# A nanobody against PurS: the interface, residue by residue

A leucine in a target loop lay among several CDR2 side chains of the starting nanobody, making it the landmark of the site. The target was PurS, a subunit of phosphoribosylformylglycinamidine synthase, from Verrucomicrobiota. Nothing was tested at the bench; all structures and effects on binding were computed.

Target sequence: MKFHVVVRPKAAVLDPQGAAVQEAMQHLGMPEVRSVRIGKYLEIEVEGDEAEFEPRLHQLCRDLLSNPVIEDYELRNAEAQGA

Starting nanobody: QVQLVESGGGLVQPGGSLRLSCAASGFLSDDYIHSWVRQAPGEGFEWVSSIYRRDYRSDGDSAKGRFTTSRDDAKNTLYLQMSNLQPEDTGVYYCATRDVRSILNQFTSWGQGTQVTVSS

Computed backbone of the complex, before any changes:
Amino acid sequence: MKFHVVVRPKAAVLDPQGAAVQEAMQHLGMPEVRSVRIGKYLEIEVEGDEAEFEPRLHQLCRDLLSNPVIEDYELRNAEAQGA
Amino acid sequence: QVQLVESGGGLVQPGGSLRLSCAASGFLSDDYIHSWVRQAPGEGFEWVSSIYRRDYRSDGDSAKGRFTTSRDDAKNTLYLQMSNLQPEDTGVYYCATRDVRSILNQFTSWGQGTQVTVSS
């Protein structure tokens, strides 16, 4: 089974990598850039085809792949027709 | 790993003020984001505010306009100045750190917390 996870910082949470990218973009010719926010995109392949994989992945998203205090995540089955 | 010890909590009346301290072992690093996080009884953790180096600060909605995070590198100490405290601010306040270089943003160090109680 294939899953996609997107992890984004919550609104207002510090994002030093985003700030650094913003400054670089402004220096390289887009001074109009007001904000850059960086998240993570994970492509996860799991061996097998079990219904409990999705709830187990939600647990790992909460406990490992994101920090729920400062981040939000979205988990999708990438093979919606084959899940 | 950085050891963190919070202090300065206590009982205050609504509208009161407190300053929390977080003493860090060794020196404060520019590679870490330092955060204040709180937990009311029976509830999850709530992000309060963060500081990265001296230039980058951000506050959660509950803290905005009332709380100020700072650091004193000479004392290796983080502060949370809280003003206009209300009963909903009651909880255990933790300082926590994460490494800005890490791919995952988990907090790698937590203090044991200091209790803040706001009640009339």
């Amino acid at each position: 089974m294939k899953f996609h996870v997107v992890v984004r910082p919550k609104a207002a949470v510090l994002d030093p990598q985003g700030a650094a990218v913003q400054e670089a973009m402004q220096h390289l010719g887009m001074p109009e850039v007001r904000s850059v926010r960086i998240g993570k995109y994970l492509e996860i392949e799991v061996e097998g085809d079990e219904a409990e994989f999705e709830p187990r992945l939600h647990q790992l998203c909460r406990d490992l792949l994101s920090n729920p205090v400062i981040e939000d995540y979205e988990l999708r089955n990438a093979e919606a027709q084959g899940a | 790993q950085v050891q963190l010890v919070e202090s300065g909590g206590g009982l205050v009346q609504p509208g009161g003020s407190l300053r929390l301290s977080c003493a860090a072992s060794g020196f404060l690093s520019d590679d870490y984001i330092h955060s204040w996080v709180r937990q009311a009884p029976g509830e999850g953790f709530e992000w309060v505010s963060s500081i990265y180096r001296r230039d980058y600060r951000s506050d959660g909605d509950s803290a905005k306009g009332r709380f100020t995070t700072s650091r004193d590198d000479a004392k290796n100490t983080l502060y949370l100045q809280m003003s206009n405290l209300q009963p909903e601010d009651t909880g255990v306040y933790y300082c926590a750190t994460r490494d800005v270089r890490s791919i995952l943003n988990q907090f790698t160090s937590w203090g044991q917390g200091t209790q803040v109680t706001v009640s009339s």

Numbering runs sequentially along each chain and follows no antibody scheme. Every substitution was in the nanobody, and each mutant was built on and compared with the best design so far, called the template.

Initially, CDR1 and CDR2 faced the target's Ala12, Leu14 and Pro16, while framework Val37, Phe45 and Trp47 met its Val69. CDR3 reached target residues including Lys40 and the stretch from Leu64 to Glu71.

## Around the target's Pro16, Ala12 and Val69

With Val100 to Leu in CDR3, predicted binding persisted unchanged, and the template stayed. Leucine still lay against the target's Pro16, but the backbone hydrogen bond to Gln17 disappeared, apparently at little cost.

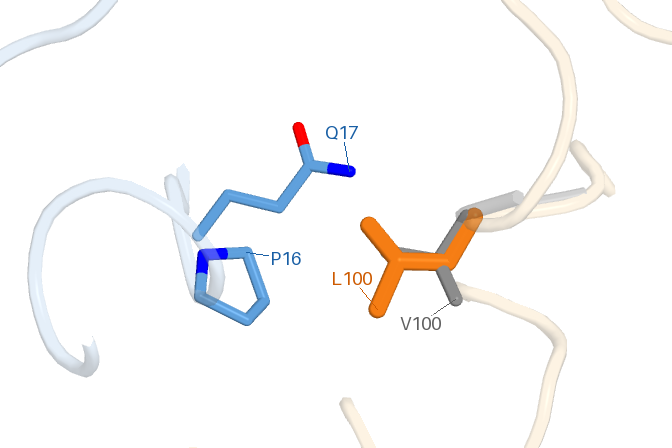
Val100 to Leu near Pro16 and Gln17, with the old side chain gray, the new one orange and target residues blue. Here and below, any dashes link polar atoms that lie close in one sampled model; the text follows the consensus of the predictions, so the two can differ.

The prediction for Ile33 to Leu in CDR1, with Tyr52 to Ser and Ser58 to Gly in CDR2, was a loss. Leu33 still met the target's Pro16, but Ser52 no longer did, and Gly58 lacked serine's hydrogen bond to the target's Ala12 backbone. Several CDR3 contacts also vanished, so no single cause stood out.

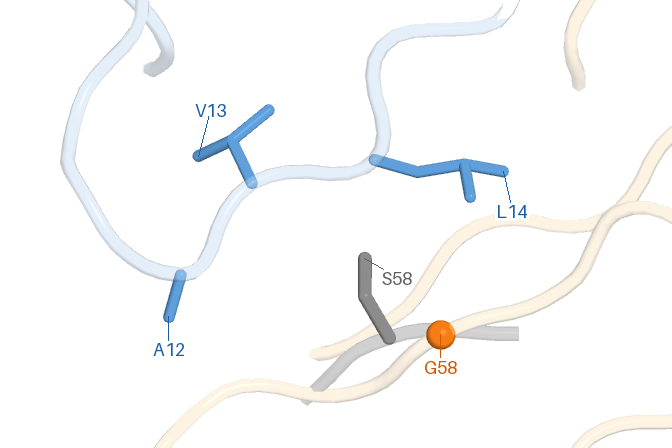
Ser58 to Gly beside the target's Ala12, Val13 and Leu14.

Incorporating Phe107 to Trp in CDR3 was not expected to alter affinity, and it was not kept. The larger ring retained the target's Asn67 and Val69 and added Ile70, while the binder's Trp47 lost Val69 and its Gln106 lost Asn67. These changes may have cancelled out.

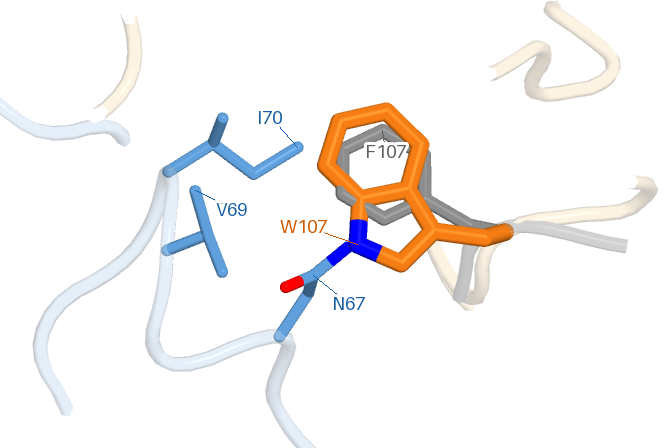
Phe107 to Trp beside the target's Asn67, Val69 and Ile70.

The predicted effect of Ser58 to Trp was weaker binding. The mutant could not be placed reliably on the target. Serine had bonded to the target's Ala12 backbone and rested against Leu14, an arrangement that a bulky indole probably could not reproduce.

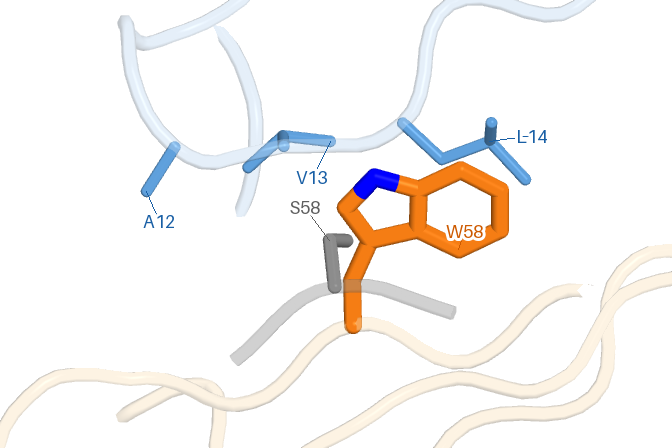
Ser58 to Trp near the target's Ala12, Val13 and Leu14.

## CDR2 and the target's Leu14

With Tyr56 to Thr in CDR2, modelled binding improved, and this mutant became the template. Threonine maintained contact with the target's Leu14, and the binder's Ile33 now reached it too, although Val100 and Ile103 loosened against the target's Pro16 and Lys40. The smaller side chain may have let the binder settle more closely around the leucine.

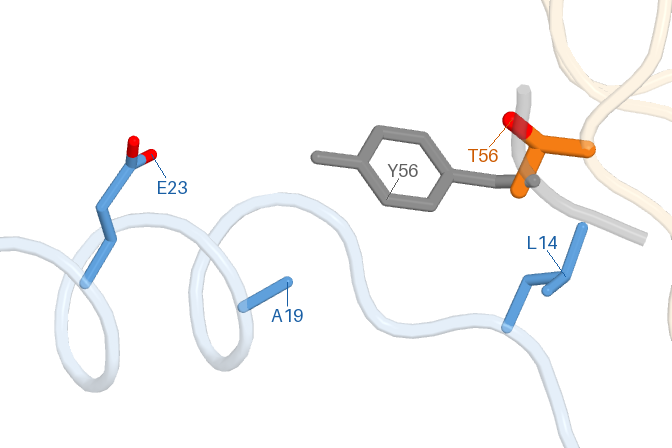
Tyr56 to Thr with the target's Leu14, Ala19 and Glu23.

Arg57 to Thr and Ser58 to Pro in CDR2, with Ile103 to Ser in CDR3, gave a predicted loss. Thr57 gained contact with the target's Leu14, and the Ser103 backbone bonded to its Lys40. However, proline has no hydrogen bond donor and lost the link to the target's Ala12, a plausible contributor. The binder's Ile33 and Phe107 also each lost a contact.

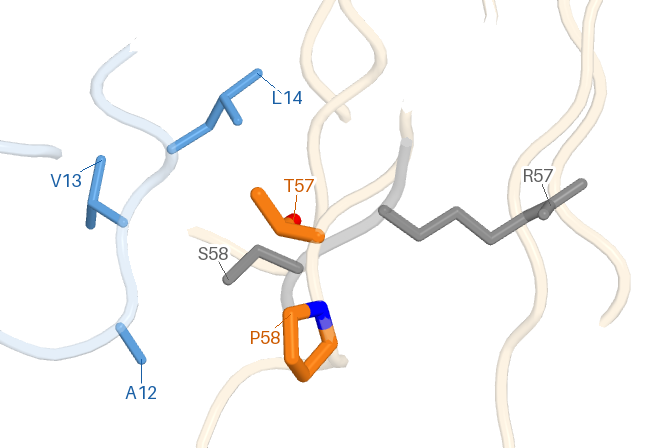
Ser58 to Pro and Arg57 to Thr near the target's Ala12, Val13 and Leu14.

Combining Ser50 to Val in CDR2 with Val100 to Gly and Leu104 to Phe in CDR3 was expected to reduce affinity. Val50 still met the target's Leu14, Gly100 only grazed Gln17, and Phe104 held Leu64 but not Leu65. Though unchanged itself, the binder's Ser58 lost its bond to the target's Ala12, suggesting a wider shift.

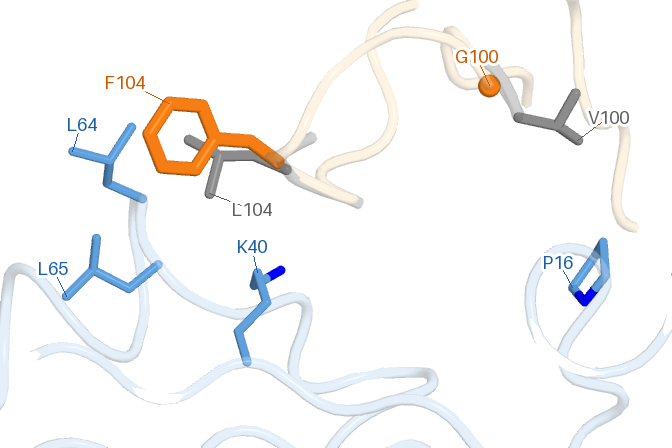
Leu104 to Phe and Val100 to Gly with the target's Pro16, Lys40, Leu64 and Leu65.

## CDR3 and the target's backbone

The computed effect of Gln106 to Pro in CDR3 was weaker binding. Glutamine had hydrogen bonded to the backbone of the target's Leu64 and Ser66, at the end of a helix, and lain against Asn67. Proline merely brushed Asn67. Backbone carbonyls at a helix end often lack partners, which would explain the value of a long amide here.

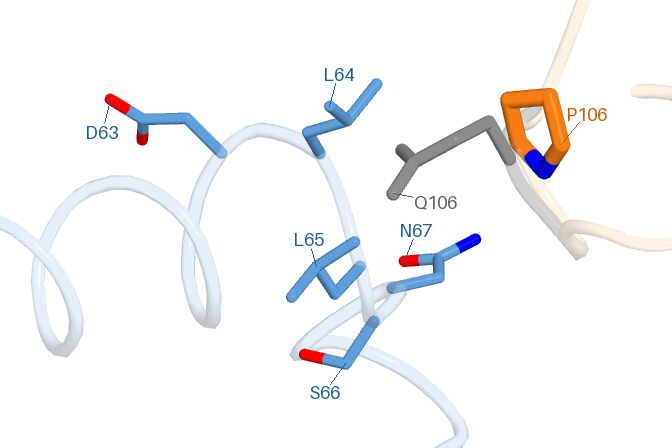
Gln106 to Pro beside the target's Leu64, Ser66 and Asn67.

With Ser58 to Tyr, Arg98 to Leu and Gln106 to Thr, predicted binding deteriorated sharply. No dependable complex emerged. All the replaced side chains had bonded to target backbone, including CDR3 Arg98 at the target's Leu14, but their individual costs could not be separated.

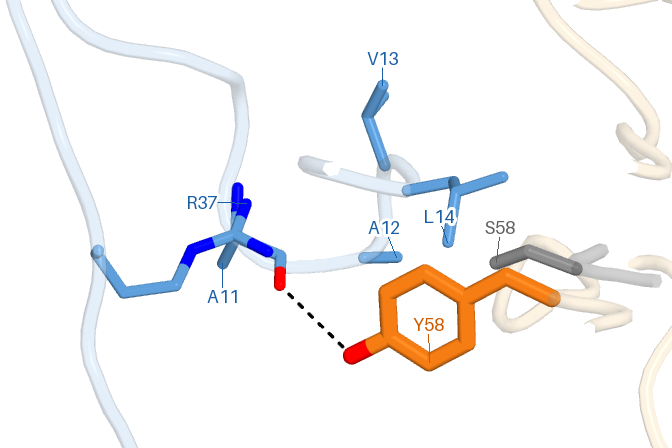
Ser58 to Tyr near the target's Ala12, Val13, Leu14 and Arg37.

The prediction for Arg57 to Lys, Arg98 to Gln and Val100 to Thr was a gain, and all three entered the template. Gln98 gave up arginine's bond to the target's Leu14 and only skimmed Ile70. Lys57 and Thr100 remained as peripheral as their predecessors. The contacts did not explain the gain, though the arginine's bond was evidently dispensable in this combination.

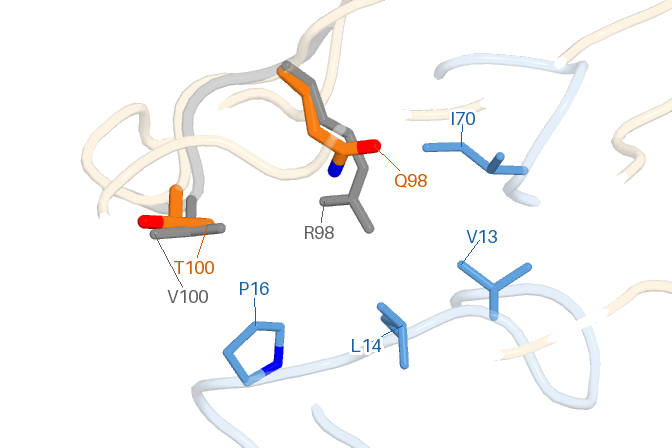
Arg98 to Gln and Val100 to Thr with the target's Val13, Leu14, Pro16 and Ile70.

Incorporating Leu104 to Met was not expected to alter affinity, so leucine stayed. Contact moved from the target's Leu64 to its helical neighbour Leu65, apparently an even exchange of hydrophobic surface.

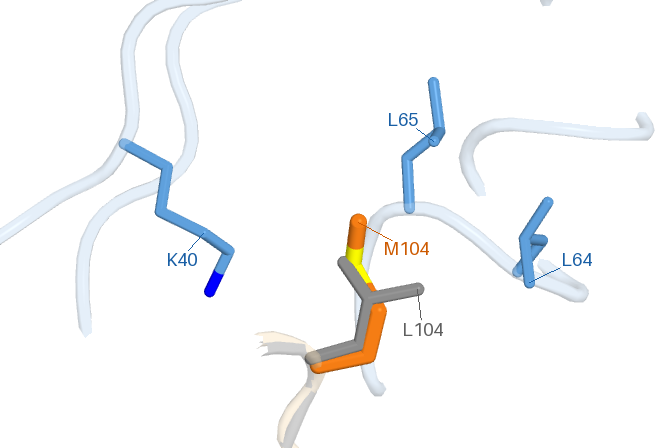
Leu104 to Met beside the target's Lys40, Leu64 and Leu65.

## The hydrophobic patches and their polar neighbours

The expected effect of Ile33 to Pro was much weaker binding. Isoleucine had bridged the target's Leu14 and Pro16, whereas the mutant found no convincing placement. Proline may have both shortened that nonpolar reach and distorted CDR1.

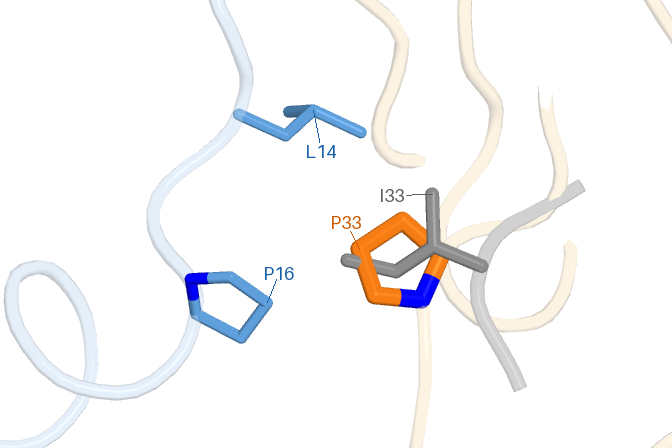
Ile33 to Pro near the target's Leu14 and Pro16.

With Phe107 to Ser, modelled binding deteriorated severely, and the binder's position became uncertain. In this template the ring had covered the target's Asn67, Val69 and Ile70. Since tryptophan had been tolerated, this patch seemed to need a broad hydrophobic face, which serine lacks.

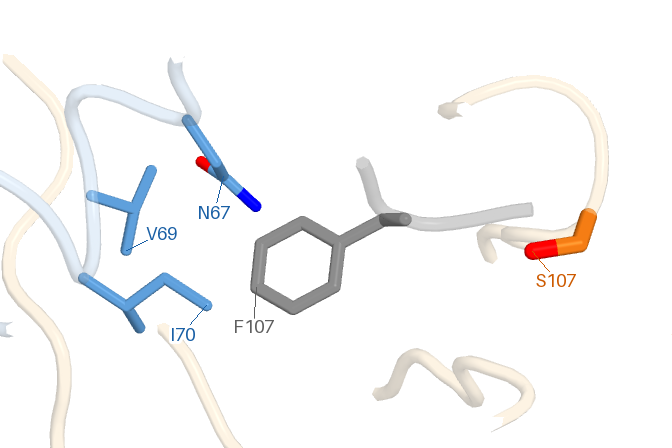
Phe107 to Ser, laid onto the template's pose, with the target's Asn67, Val69 and Ile70.

Ser58 to Thr, Ile103 to Asp and Gln106 to Met together gave a large predicted loss. Despite its hydroxyl, Thr58 made no bond to the target's Ala12, though it still met Leu14. Met106 lost the bonds to the target's Leu64 and Ser66, while Asp103 preserved the backbone link to Lys40. The missing hydrogen bonds were plausible causes, but the new charge could not be excluded.

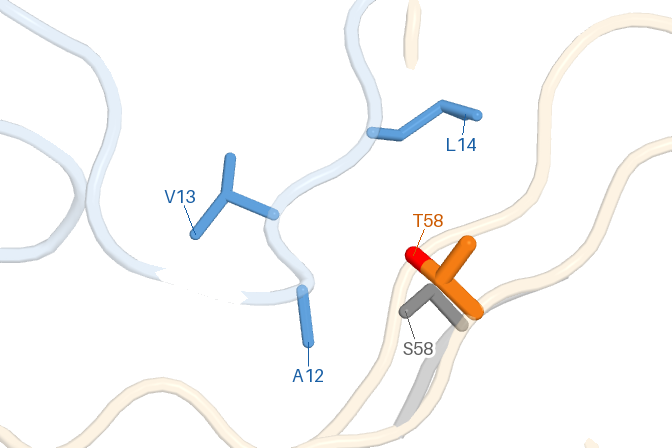
Ser58 to Thr beside the target's Ala12, Val13 and Leu14.

Combining Lys57 to Leu, Thr100 to Phe and Phe107 to Ile was expected to reduce affinity greatly. The mutant had no trustworthy bound arrangement. Lys57 and Thr100 had scarcely engaged the target, so removing the ring from its Val69 and Ile70 was the natural suspect, although the new bulk at 100 might also have interfered.

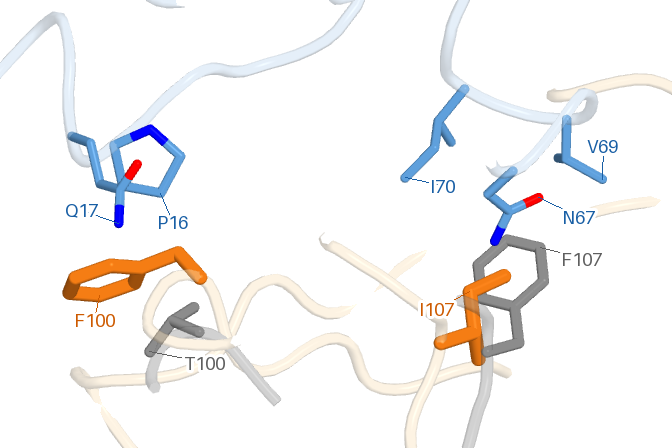
Thr100 to Phe and Phe107 to Ile with the target's Pro16, Gln17, Asn67, Val69 and Ile70.

## CDR2 along the target's Ala12 to Leu14 loop

The predicted effect of Ser50 to Gln was stronger binding, and this mutant became the template. Serine had simply rested against the target's Leu14; glutamine kept that contact and added a hydrogen bond to its backbone. The longer amide may have supplied the partner missing since the binder's Arg98 was replaced.

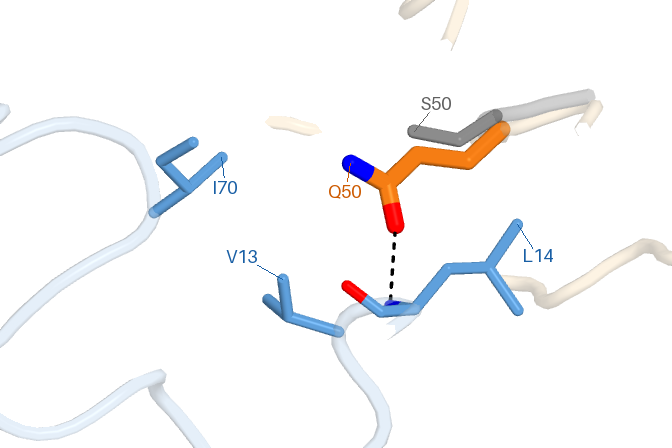
Ser50 to Gln beside the target's Val13, Leu14 and Ile70.

With Asp59 to Pro in CDR2, computed binding deteriorated. Aspartate had only grazed the target's Ala12, and proline made no lasting contact. Neighbouring Ser58 lost its bond to Ala12, Thr56 left the target's Leu14 and Trp47 left its Val69, despite new contacts from the binder's Lys57 and Gln106. Proline's rigid backbone may have displaced CDR2.

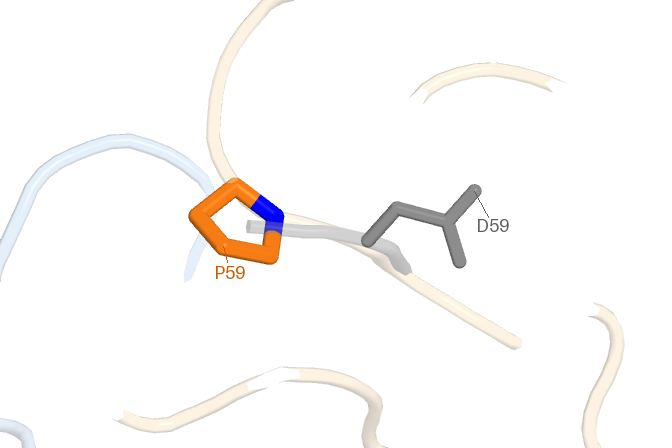
Asp59 to Pro, with the template laid onto the mutant's pose and no target residue near enough to draw.

The prediction for Asp59 to Tyr was no change, and the template stayed. Tyrosine likewise only brushed the target's Ala12. The binder's Trp47 again lost the target's Val69, but Ser58 kept its bond, suggesting that backbone shape mattered more at 59 than side-chain size or charge.

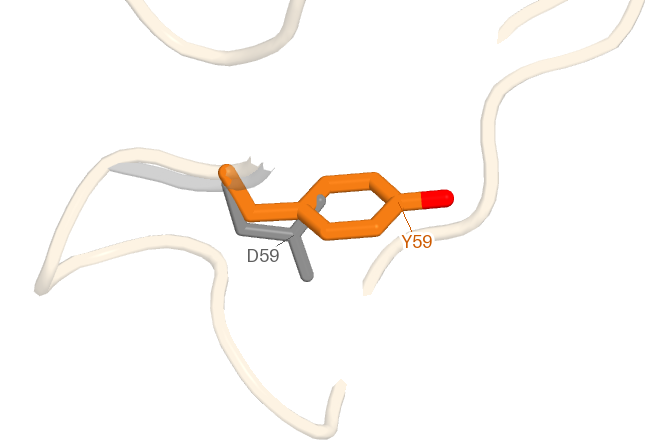
Asp59 to Tyr, with no target residue near enough to draw.

## The whole interface

The best design carried Ser50 to Gln, Tyr56 to Thr, Arg57 to Lys, Arg98 to Gln and Val100 to Thr. It was predicted to bind far better than the starting nanobody, with moderate confidence in the modelled interface.

Final nanobody: QVQLVESGGGLVQPGGSLRLSCAASGFLSDDYIHSWVRQAPGEGFEWVSQIYRRDTKSDGDSAKGRFTTSRDDAKNTLYLQMSNLQPEDTGVYYCATQDTRSILNQFTSWGQGTQVTVSS

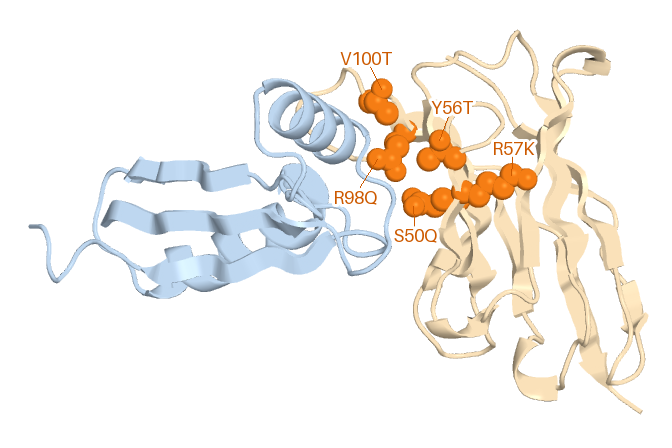
The final complex, with the target pale blue, the binder pale orange and side chains that differ from the start as orange spheres.

## What the target wants

The predictions favored hydrophobic cover combined with hydrogen bonds to target backbone. Around the target's Leu14 and Pro16, that meant nonpolar Ile33, a compact threonine at 56 and a glutamine at 50 long enough to reach the backbone. Ser58 anchored the target's Ala12, and every mutant replacing it fared worse, although only tryptophan was tried alone.

On the other side, the predictions favored an aromatic residue at 107 over the target's Val69 and Ile70, and Gln106 bonding to its Leu64 and Ser66. Leucine or methionine suited position 104. The binder's Val37, Trp47 and Asn105 held their places against the target's Val69 or Glu71, but were never varied.

Binder positions 57, 59 and 100 were peripheral and accepted some changes. The predictions argued against proline at 33, 59 or 106, bulk at 58, and a small polar side chain at 107.